Mutating a nanobody against bacterial dihydrofolate reductase

Our target is a bacterial dihydrofolate reductase: MTDLRVSALVAMDENRIIGSNNQLPWHIPEDLKRFKELTTGHTVVMGRKTYESIPGKVRPLPNRKNVVVSRTPESLDVPAGVDAISSVKEWLDSCREGTVVLPSPEIWIIGGAQIYEETKSLWDELYLTVVHSTHQGDVYFPRFEDSFELVSQEDRPGYSFMRYKRL

Our starting nanobody, numbered sequentially rather than by an antibody scheme, is: QVKLQQSGGGLVQPGGSLRLSCAASESVRLSSAMGWYRQAPGNQRELVATITYGGTINYADSVKGRFTISRDNAKNTVYLQMNNLEPGDTAVYYCNLEQLYSSFVSLDYWGQGTQVTVSS

Here is the predicted structure of the unmutated complex.
Amino acid sequence: MTDLRVSALVAMDENRIIGSNNQLPWHIPEDLKRFKELTTGHTVVMGRKTYESIPGKVRPLPNRKNVVVSRTPESLDVPAGVDAISSVKEWLDSCREGTVVLPSPEIWIIGGAQIYEETKSLWDELYLTVVHSTHQGDVYFPRFEDSFELVSQEDRPGYSFMRYKRL
Amino acid sequence: QVKLQQSGGGLVQPGGSLRLSCAASESVRLSSAMGWYRQAPGNQRELVATITYGGTINYADSVKGRFTISRDNAKNTVYLQMNNLEPGDTAVYYCNLEQLYSSFVSLDYWGQGTQVTVSS
Repeated sequence: MTDLRVSALVAMDENRIIGSNNQLPWHIPEDLKRFKELTTGHTVVMGRKTYESIPGKVRPLPNRKNVVVSRTPESLDVPAGVDAISSVKEWLDSCREGTVVLPSPEIWIIGGAQIYEETKSLWDELYLTVVHSTHQGDVYFPRFEDSFELVSQEDRPGYSFMRYKRL
Repeated sequence: QVKLQQSGGGLVQPGGSLRLSCAASESVRLSSAMGWYRQAPGNQRELVATITYGGTINYADSVKGRFTISRDNAKNTVYLQMNNLEPGDTAVYYCNLEQLYSSFVSLDYWGQGTQVTVSS
């Protein structure tokens, strides 16, 4: 059995907006760099919409094991090395049993909204960027504060990096 | 896939003005920044100015107060108004578009370059 660490990674504004019309409403290069640094060499788990939003020339995300969640995984057109799955919980159980080989013990949940909602009970940690503004949007991050405690905060002009750990 | 078409530039006397423009071939994303870089012979390409879709602007110290960047999101176009030009502003000016497709993927696009020459 393998000790795995499941972390969610997300940026949201002060209204919990994580997207608007399938786009981010902000441009924060430091957050992009932080995402890459945290996830490189590890496993990233995302919904089909999120995977398909990645431009083809950088899809799958390089230097990371890509896992794509869909209710109909057999219908996904993914290259070899990318796992298509229907249940994150069942897939994670397979990882813990050793039947799925991972590049590291780190598993990063990277969205979208439905995947965050469906996997929230599985997260050990939450890495959250809070953008200190408000935006029009139609995609929200779920409430988590009842189950997680803040363990660090790094402030920047206009945003903060927050780390939460499950209570 | 996104193509940047630059226009403007040319030869001008010191103290003169020029306006550069750059149009993207398709709608740009909300999570984008457009800007201008320049490269003089023998030098590395250096930042001149950037502007985000939301209007956040940065200038290199060497051009503050003389250059103004602006952006027309409906036309997917960025402009650089260059006033009080000096011989040190002589360079090839390149338009840049950086688009974020998520919190974890960006792509850069570059224009073909436009020569600006400041000489008496």

Every structure and every change in binding here is a computer prediction, with no laboratory measurement behind it.

We begin with Y101V in the nanobody's CDR3 loop, and predicted affinity holds about steady. Tyrosine rests against the target's P55, and so does valine, which suggests that this contact needs neither the ring nor its hydroxyl. The starting sequence remains our working design, the one each new round builds on.

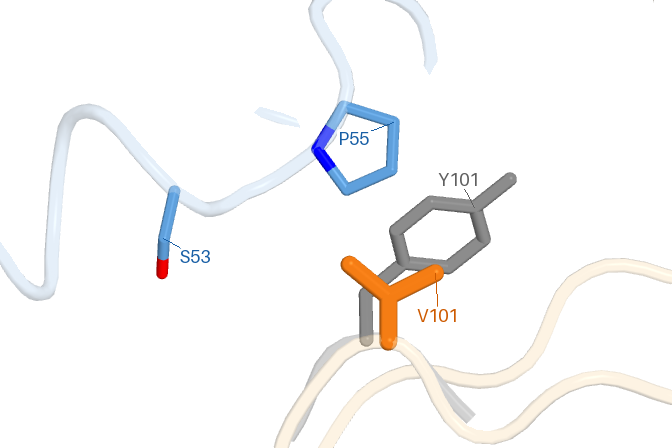
Y101V is shown with the old side chain in gray, the new one in orange, and target residues S53 and P55 in blue. Only one of the repeated predictions is pictured each time, with dashes for its possible hydrogen bonds; the text follows the consensus of the predictions, so the two can differ.

Round two, L30V/S31V in CDR1, is predicted to weaken binding. Beforehand, the binder's L30 hydrogen-bonds through its backbone to target Q23 and leans on target P25, while binder S31 lies against target L24. Afterward, the nanobody cannot be placed reliably. Adjacent valines, which branch close to the backbone, may distort the loop, but we cannot single out either one.

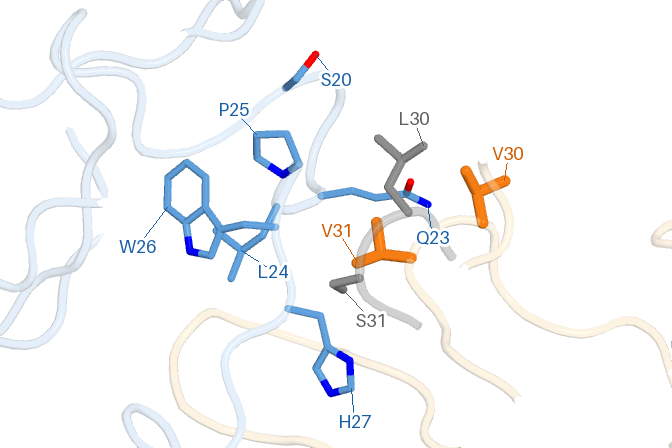
L30V/S31V is shown with the target's S20 and Q23 through H27.

Next comes L107I in CDR3, which leaves predicted binding essentially unchanged. Leucine touches the target's P55, K57 and V58, and isoleucine keeps P55 and K57. An aliphatic side chain of the same size seems to serve even without reaching V58. With nothing gained, we keep leucine.

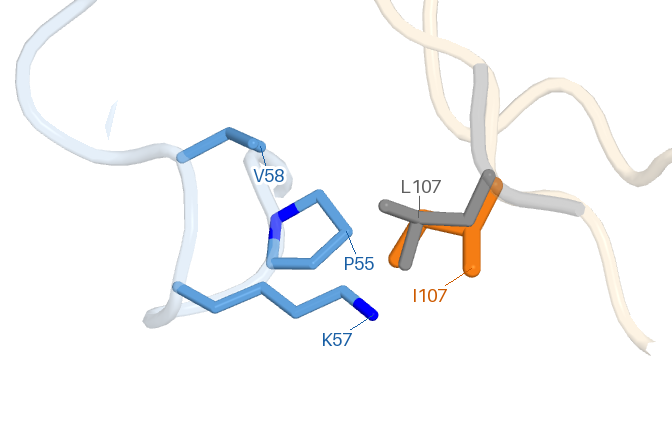
L107I appears beside target residues P55, K57 and V58.

With Y101L/F104W, predicted affinity falls. In the working design, Y101 meets target P55, and F104 sits in a largely hydrophobic pocket formed by the target's F35, T50, I54, L61 and I110. The mutant gives no dependable structure to inspect. Since position 101 has already tolerated valine, an overly bulky tryptophan is the likelier cause, though that is an inference.

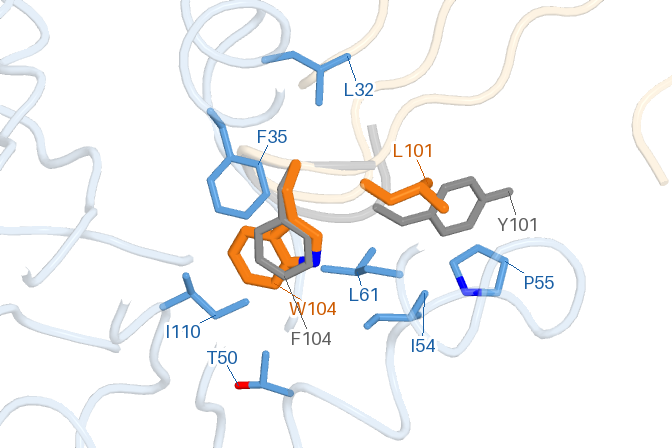
Y101L/F104W is drawn with target residues including F35, T50, I54, P55, L61 and I110.

Round five, R29Q/S106D, brings a large predicted loss. The binder's R29, in CDR1, normally hydrogen-bonds to the backbone of target N22 and lies along target Q23, while S106, in CDR3, only grazes target L32. The mutations remove a positive charge and put a negative one near a hydrophobic residue. Either could be costly, but the mutant's placement is too uncertain to tell.

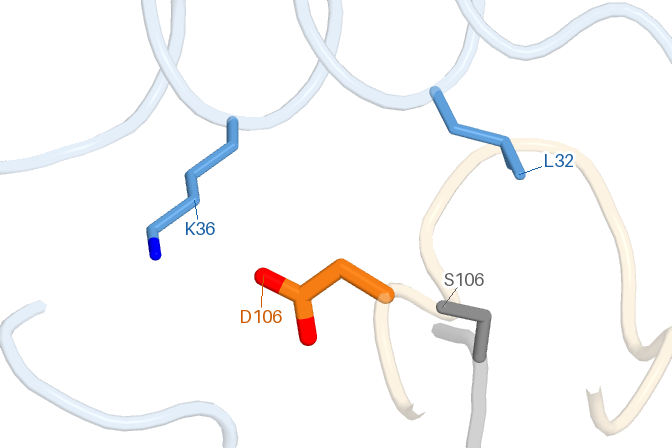
S106D is shown near the target's L32 and K36.

Still working from the starting sequence, we try S31G in CDR1, and predicted affinity rises sharply. Serine simply rests against target L24. Glycine makes a backbone-to-backbone hydrogen bond with that residue, and its backbone also bonds to target H27. Nearby, binder L30 settles against target Q23 and binder T52 against H27, although binder V105 leaves target I54. Having no side chain, glycine probably lets the loop bend or approach closely enough to pair with the target's main chain. S31G enters the working design.

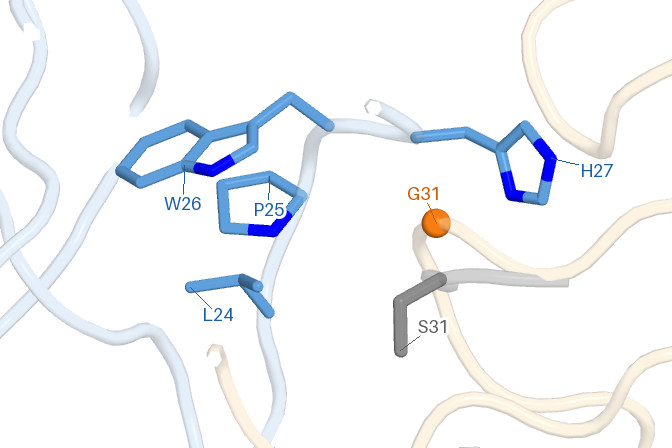
S31G is shown alongside target residues L24, P25, W26 and H27.

Round seven is T52V/S103L, and it is predicted to weaken binding greatly. T52, in CDR2, has been resting on target H27, while S103, in CDR3, only brushes the target's L24, D31 and L32. Both mutations remove a hydroxyl, and leucine adds bulk. No trustworthy arrangement of the complex emerges, so the contacts cannot explain the loss.

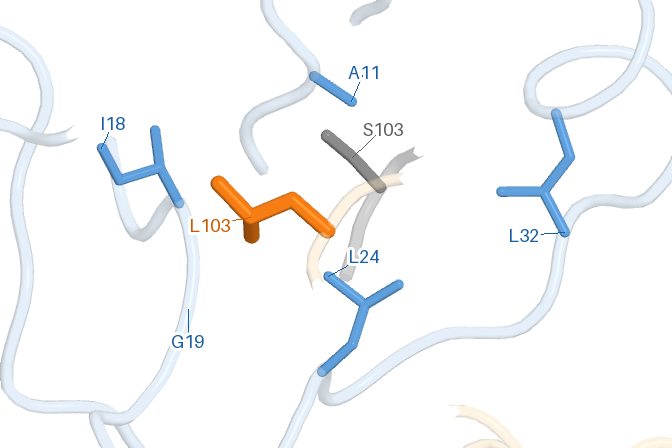
S103L is drawn among the target's A11, I18, G19, L24 and L32.

L107Y, on its own, produces a steep predicted loss. Leucine here contacts the target's P55 and K57, whereas tyrosine shifts to K57 and V58. Over in CDR1, binder L30 also loses touch with target P25. Set beside the tolerated isoleucine, this suggests that a long aromatic side chain fits poorly and may nudge the whole nanobody out of place.

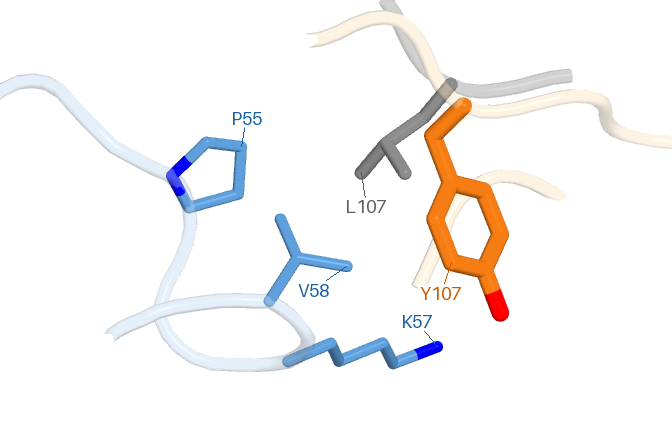
L107Y appears with target residues P55, K57 and V58.

In round nine, L100F/S102L in CDR3 yields a predicted gain. Leucine at 100 touches the target's L24 and L32, while phenylalanine spreads across its H27, I28, P29 and L32. At 102, a serine that hardly reaches the target becomes a leucine that takes over the L24 contact. Binder S103 also gains a hydrogen bond to target D31, binder V105 moves from target P55 to V58, and binder E98 loses its packing against target H27. Fuller coverage of nonpolar surface plausibly explains the gain, though we cannot divide the credit. We carry both mutations forward.

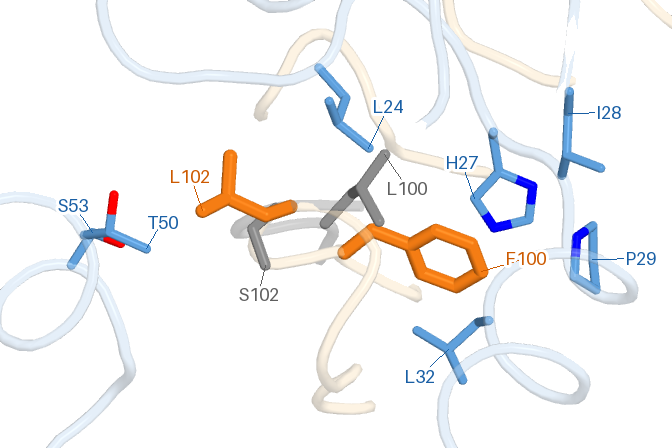
L100F/S102L is shown with target residues including L24, H27, I28, P29 and L32.

Back in CDR1, L30Y lowers predicted affinity. Tyrosine preserves both the backbone hydrogen bond and the packing with target Q23, but gives up target P25. Leucine's shape apparently suits that proline better than the larger ring does, so leucine stays.

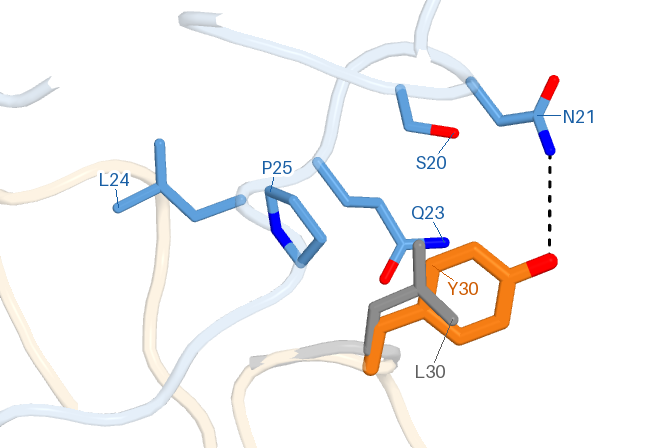
L30Y is drawn beside the target's S20, N21, Q23, L24 and P25.

Round eleven, F100Q/F104H, comes out as a predicted loss. Glutamine still touches the target's H27 and L32, but trades packing against I28 and P29 for a hydrogen bond to the I28 backbone. Histidine meets the target's L32 and F35, abandoning T50, I54, L61 and I110. Binder L102 picks up target N22, and binder S103 exchanges its bond to target D31 for contact with I54. Polar side chains seem a poor substitute on these mostly hydrophobic surfaces, even with a new hydrogen bond.

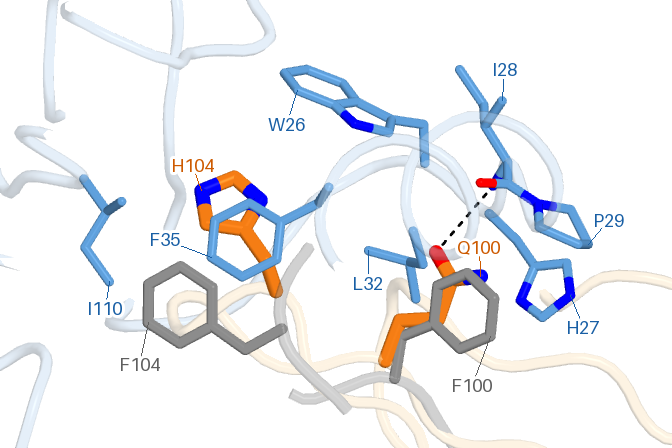
F100Q/F104H appears with target residues including H27, I28, P29, L32, F35 and I110.

With F100L/L107K, predicted affinity falls a long way. Back as leucine, position 100 reaches target L24 but releases I28 and P29. Lysine at 107 finds no lasting contact where leucine had the target's P55 and K57, perhaps because K57 carries the same charge. Binder L102 slides from target L24 to S53 and I54, and the bond between binder S103 and target D31 disappears. Both mutations may contribute, and neither is kept.

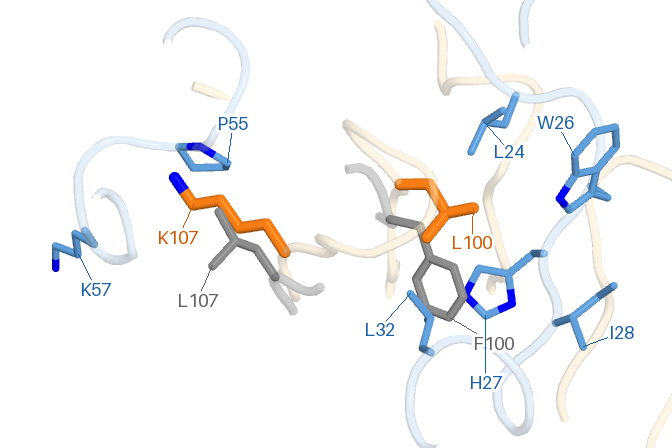
F100L/L107K is shown with target residues including L24, H27, I28, L32, P55 and K57.

Round thirteen, S103P/F104L, is predicted to strengthen binding. Here the hydrophobic pocket changes occupants. Proline gives up serine's hydrogen bond to target D31 and takes over the target's F35, T50, I54 and I110, previously covered by binder F104. The new leucine at 104 lies against the target's D31, L32 and F35. Binder L102 adds target N22, while binder T52 and L107 ease away from target H27 and K57, respectively. Proline may fix a turn that lets both residues bury nonpolar surface, but we only see them as a pair. Both join the working design.

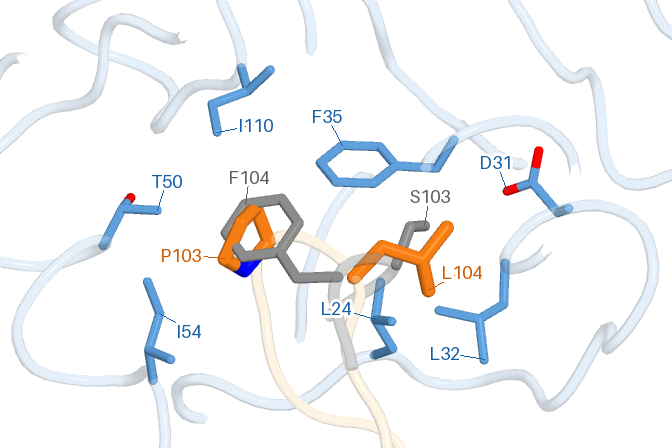
S103P/F104L is drawn among the target's L24, D31, L32, F35, T50, I54 and I110.

Now T52I/L107S gives a large predicted loss. Isoleucine presses on target H27, which threonine only skims, while serine nearly loses leucine's hold on target P55. Binder G31 forfeits its main-chain pairing with target L24. New contacts do appear, including backbone hydrogen bonds from binder G31 to target H27 and from binder L102 to target S53, but they apparently cannot compensate.

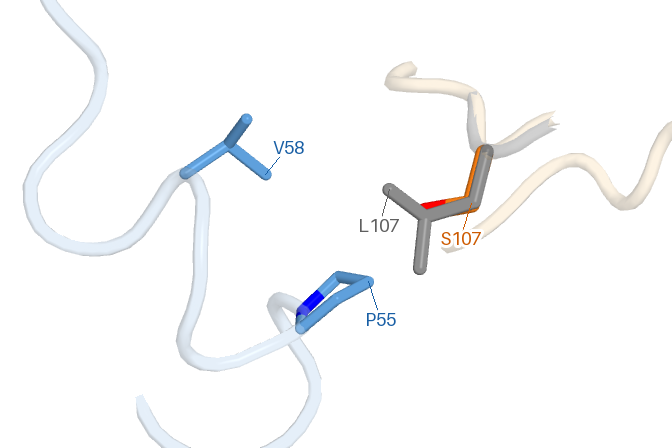
L107S is shown next to target residues P55 and V58.

For A33V, in CDR1, predicted affinity drops. Alanine and valine both sit against target H27, so the contacts offer no explanation. There may simply be too little room for a branched side chain, and we retain alanine.

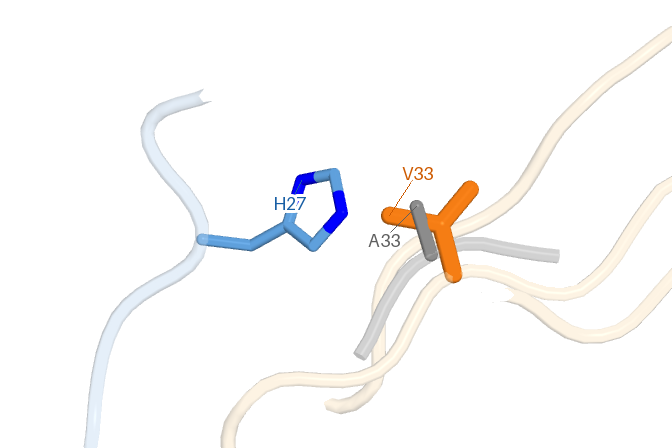
A33V appears beside the target's H27.

Round sixteen combines CDR1 and CDR2 mutations in S32T/T52I, and predicted binding weakens markedly. Position 32 loses its faint touch on target H27 as isoleucine at 52 moves against that histidine. The binder's R29, L30 and G31 lose their hydrogen bonds to the target's N22, Q23 and L24. Both rounds containing T52I break the G31 pairing, which hints that bulk at 52 pries CDR1 away, although T52I is never tested alone.

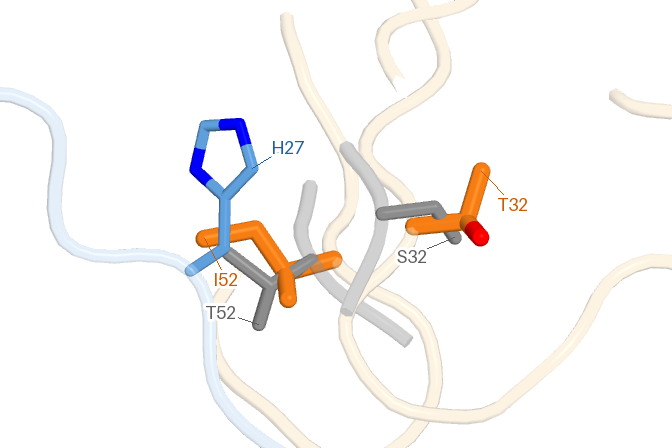
S32T/T52I is drawn with target residue H27.

With L30I/L102T, predicted affinity declines steeply. Isoleucine keeps leucine's contacts with the target's Q23 and P25. Threonine at 102, however, leaves the target's N22, Q23 and L24 for I54, and binder P103 loses the target's T50, I54 and I110. Added contacts from binder L104, V105 and L107 do not make up the difference. The pattern points toward position 102 and a displaced CDR3, without clearing L30I.

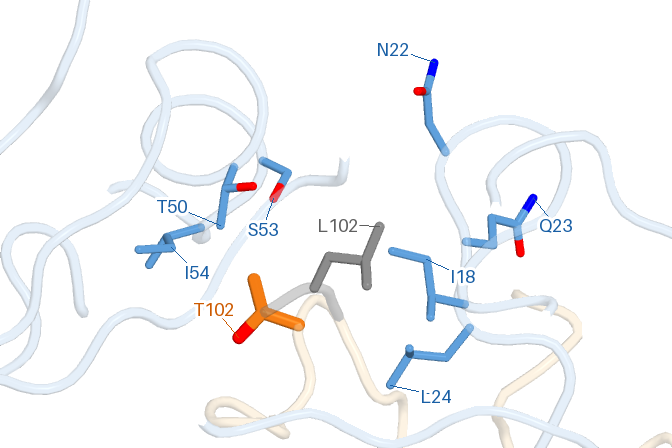
L102T is shown with target residues including N22, Q23, L24, T50 and I54.

The best design overall is therefore S31G/L100F/S102L/S103P/F104L, with a confidently modelled interface and a large predicted gain over the start. Its sequence is: QVKLQQSGGGLVQPGGSLRLSCAASESVRLGSAMGWYRQAPGNQRELVATITYGGTINYADSVKGRFTISRDNAKNTVYLQMNNLEPGDTAVYYCNLEQFYLPLVSLDYWGQGTQVTVSS

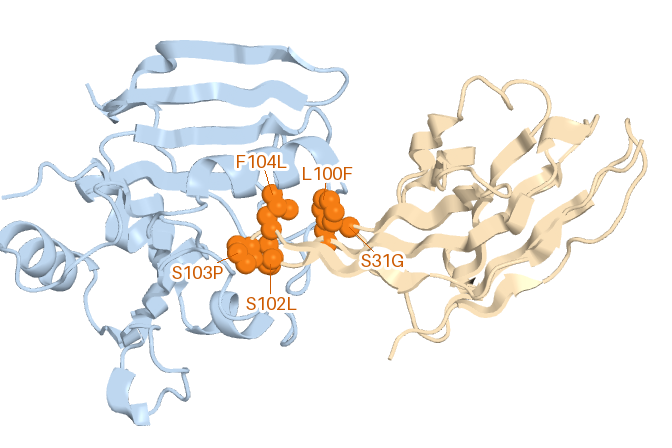
The whole final complex is shown with the target in pale blue, the binder in pale orange, and side chains that differ from the start as orange spheres.

So what does this target want from a binder? In CDR1, the predictions favor a loop lying close along the target's N22 through H27. That means arginine at binder position 29 bonding to the target's backbone, leucine at 30 covering target Q23 and P25, and above all glycine at 31, pairing with the main chain of target L24. Around target H27, they favor keeping the binder's small A33 and its T52, alongside E98, which supplies a hydrogen bond but is never varied.

In CDR3, the predictions favor well-fitted hydrophobic side chains: phenylalanine at 100 across the target's H27 to P29 and L32, leucine at 102 on its N22 to L24, and proline at 103 with leucine at 104 in and beside the pocket at target F35. Near target P55, binder position 101 accepts tyrosine or valine, and 107 does best with leucine or isoleucine.

They argue against tyrosine at binder positions 30 and 107 and valine at 33. Less firmly, because the evidence comes from paired mutations, they also discourage replacing R29 or T52, putting tryptophan at 104, or placing polar side chains at 100, 102, 104 or 107. Throughout, they favor designs that add nonpolar contact through CDR3 while leaving CDR1's hydrogen bonds to the target's N22, Q23 and L24 intact.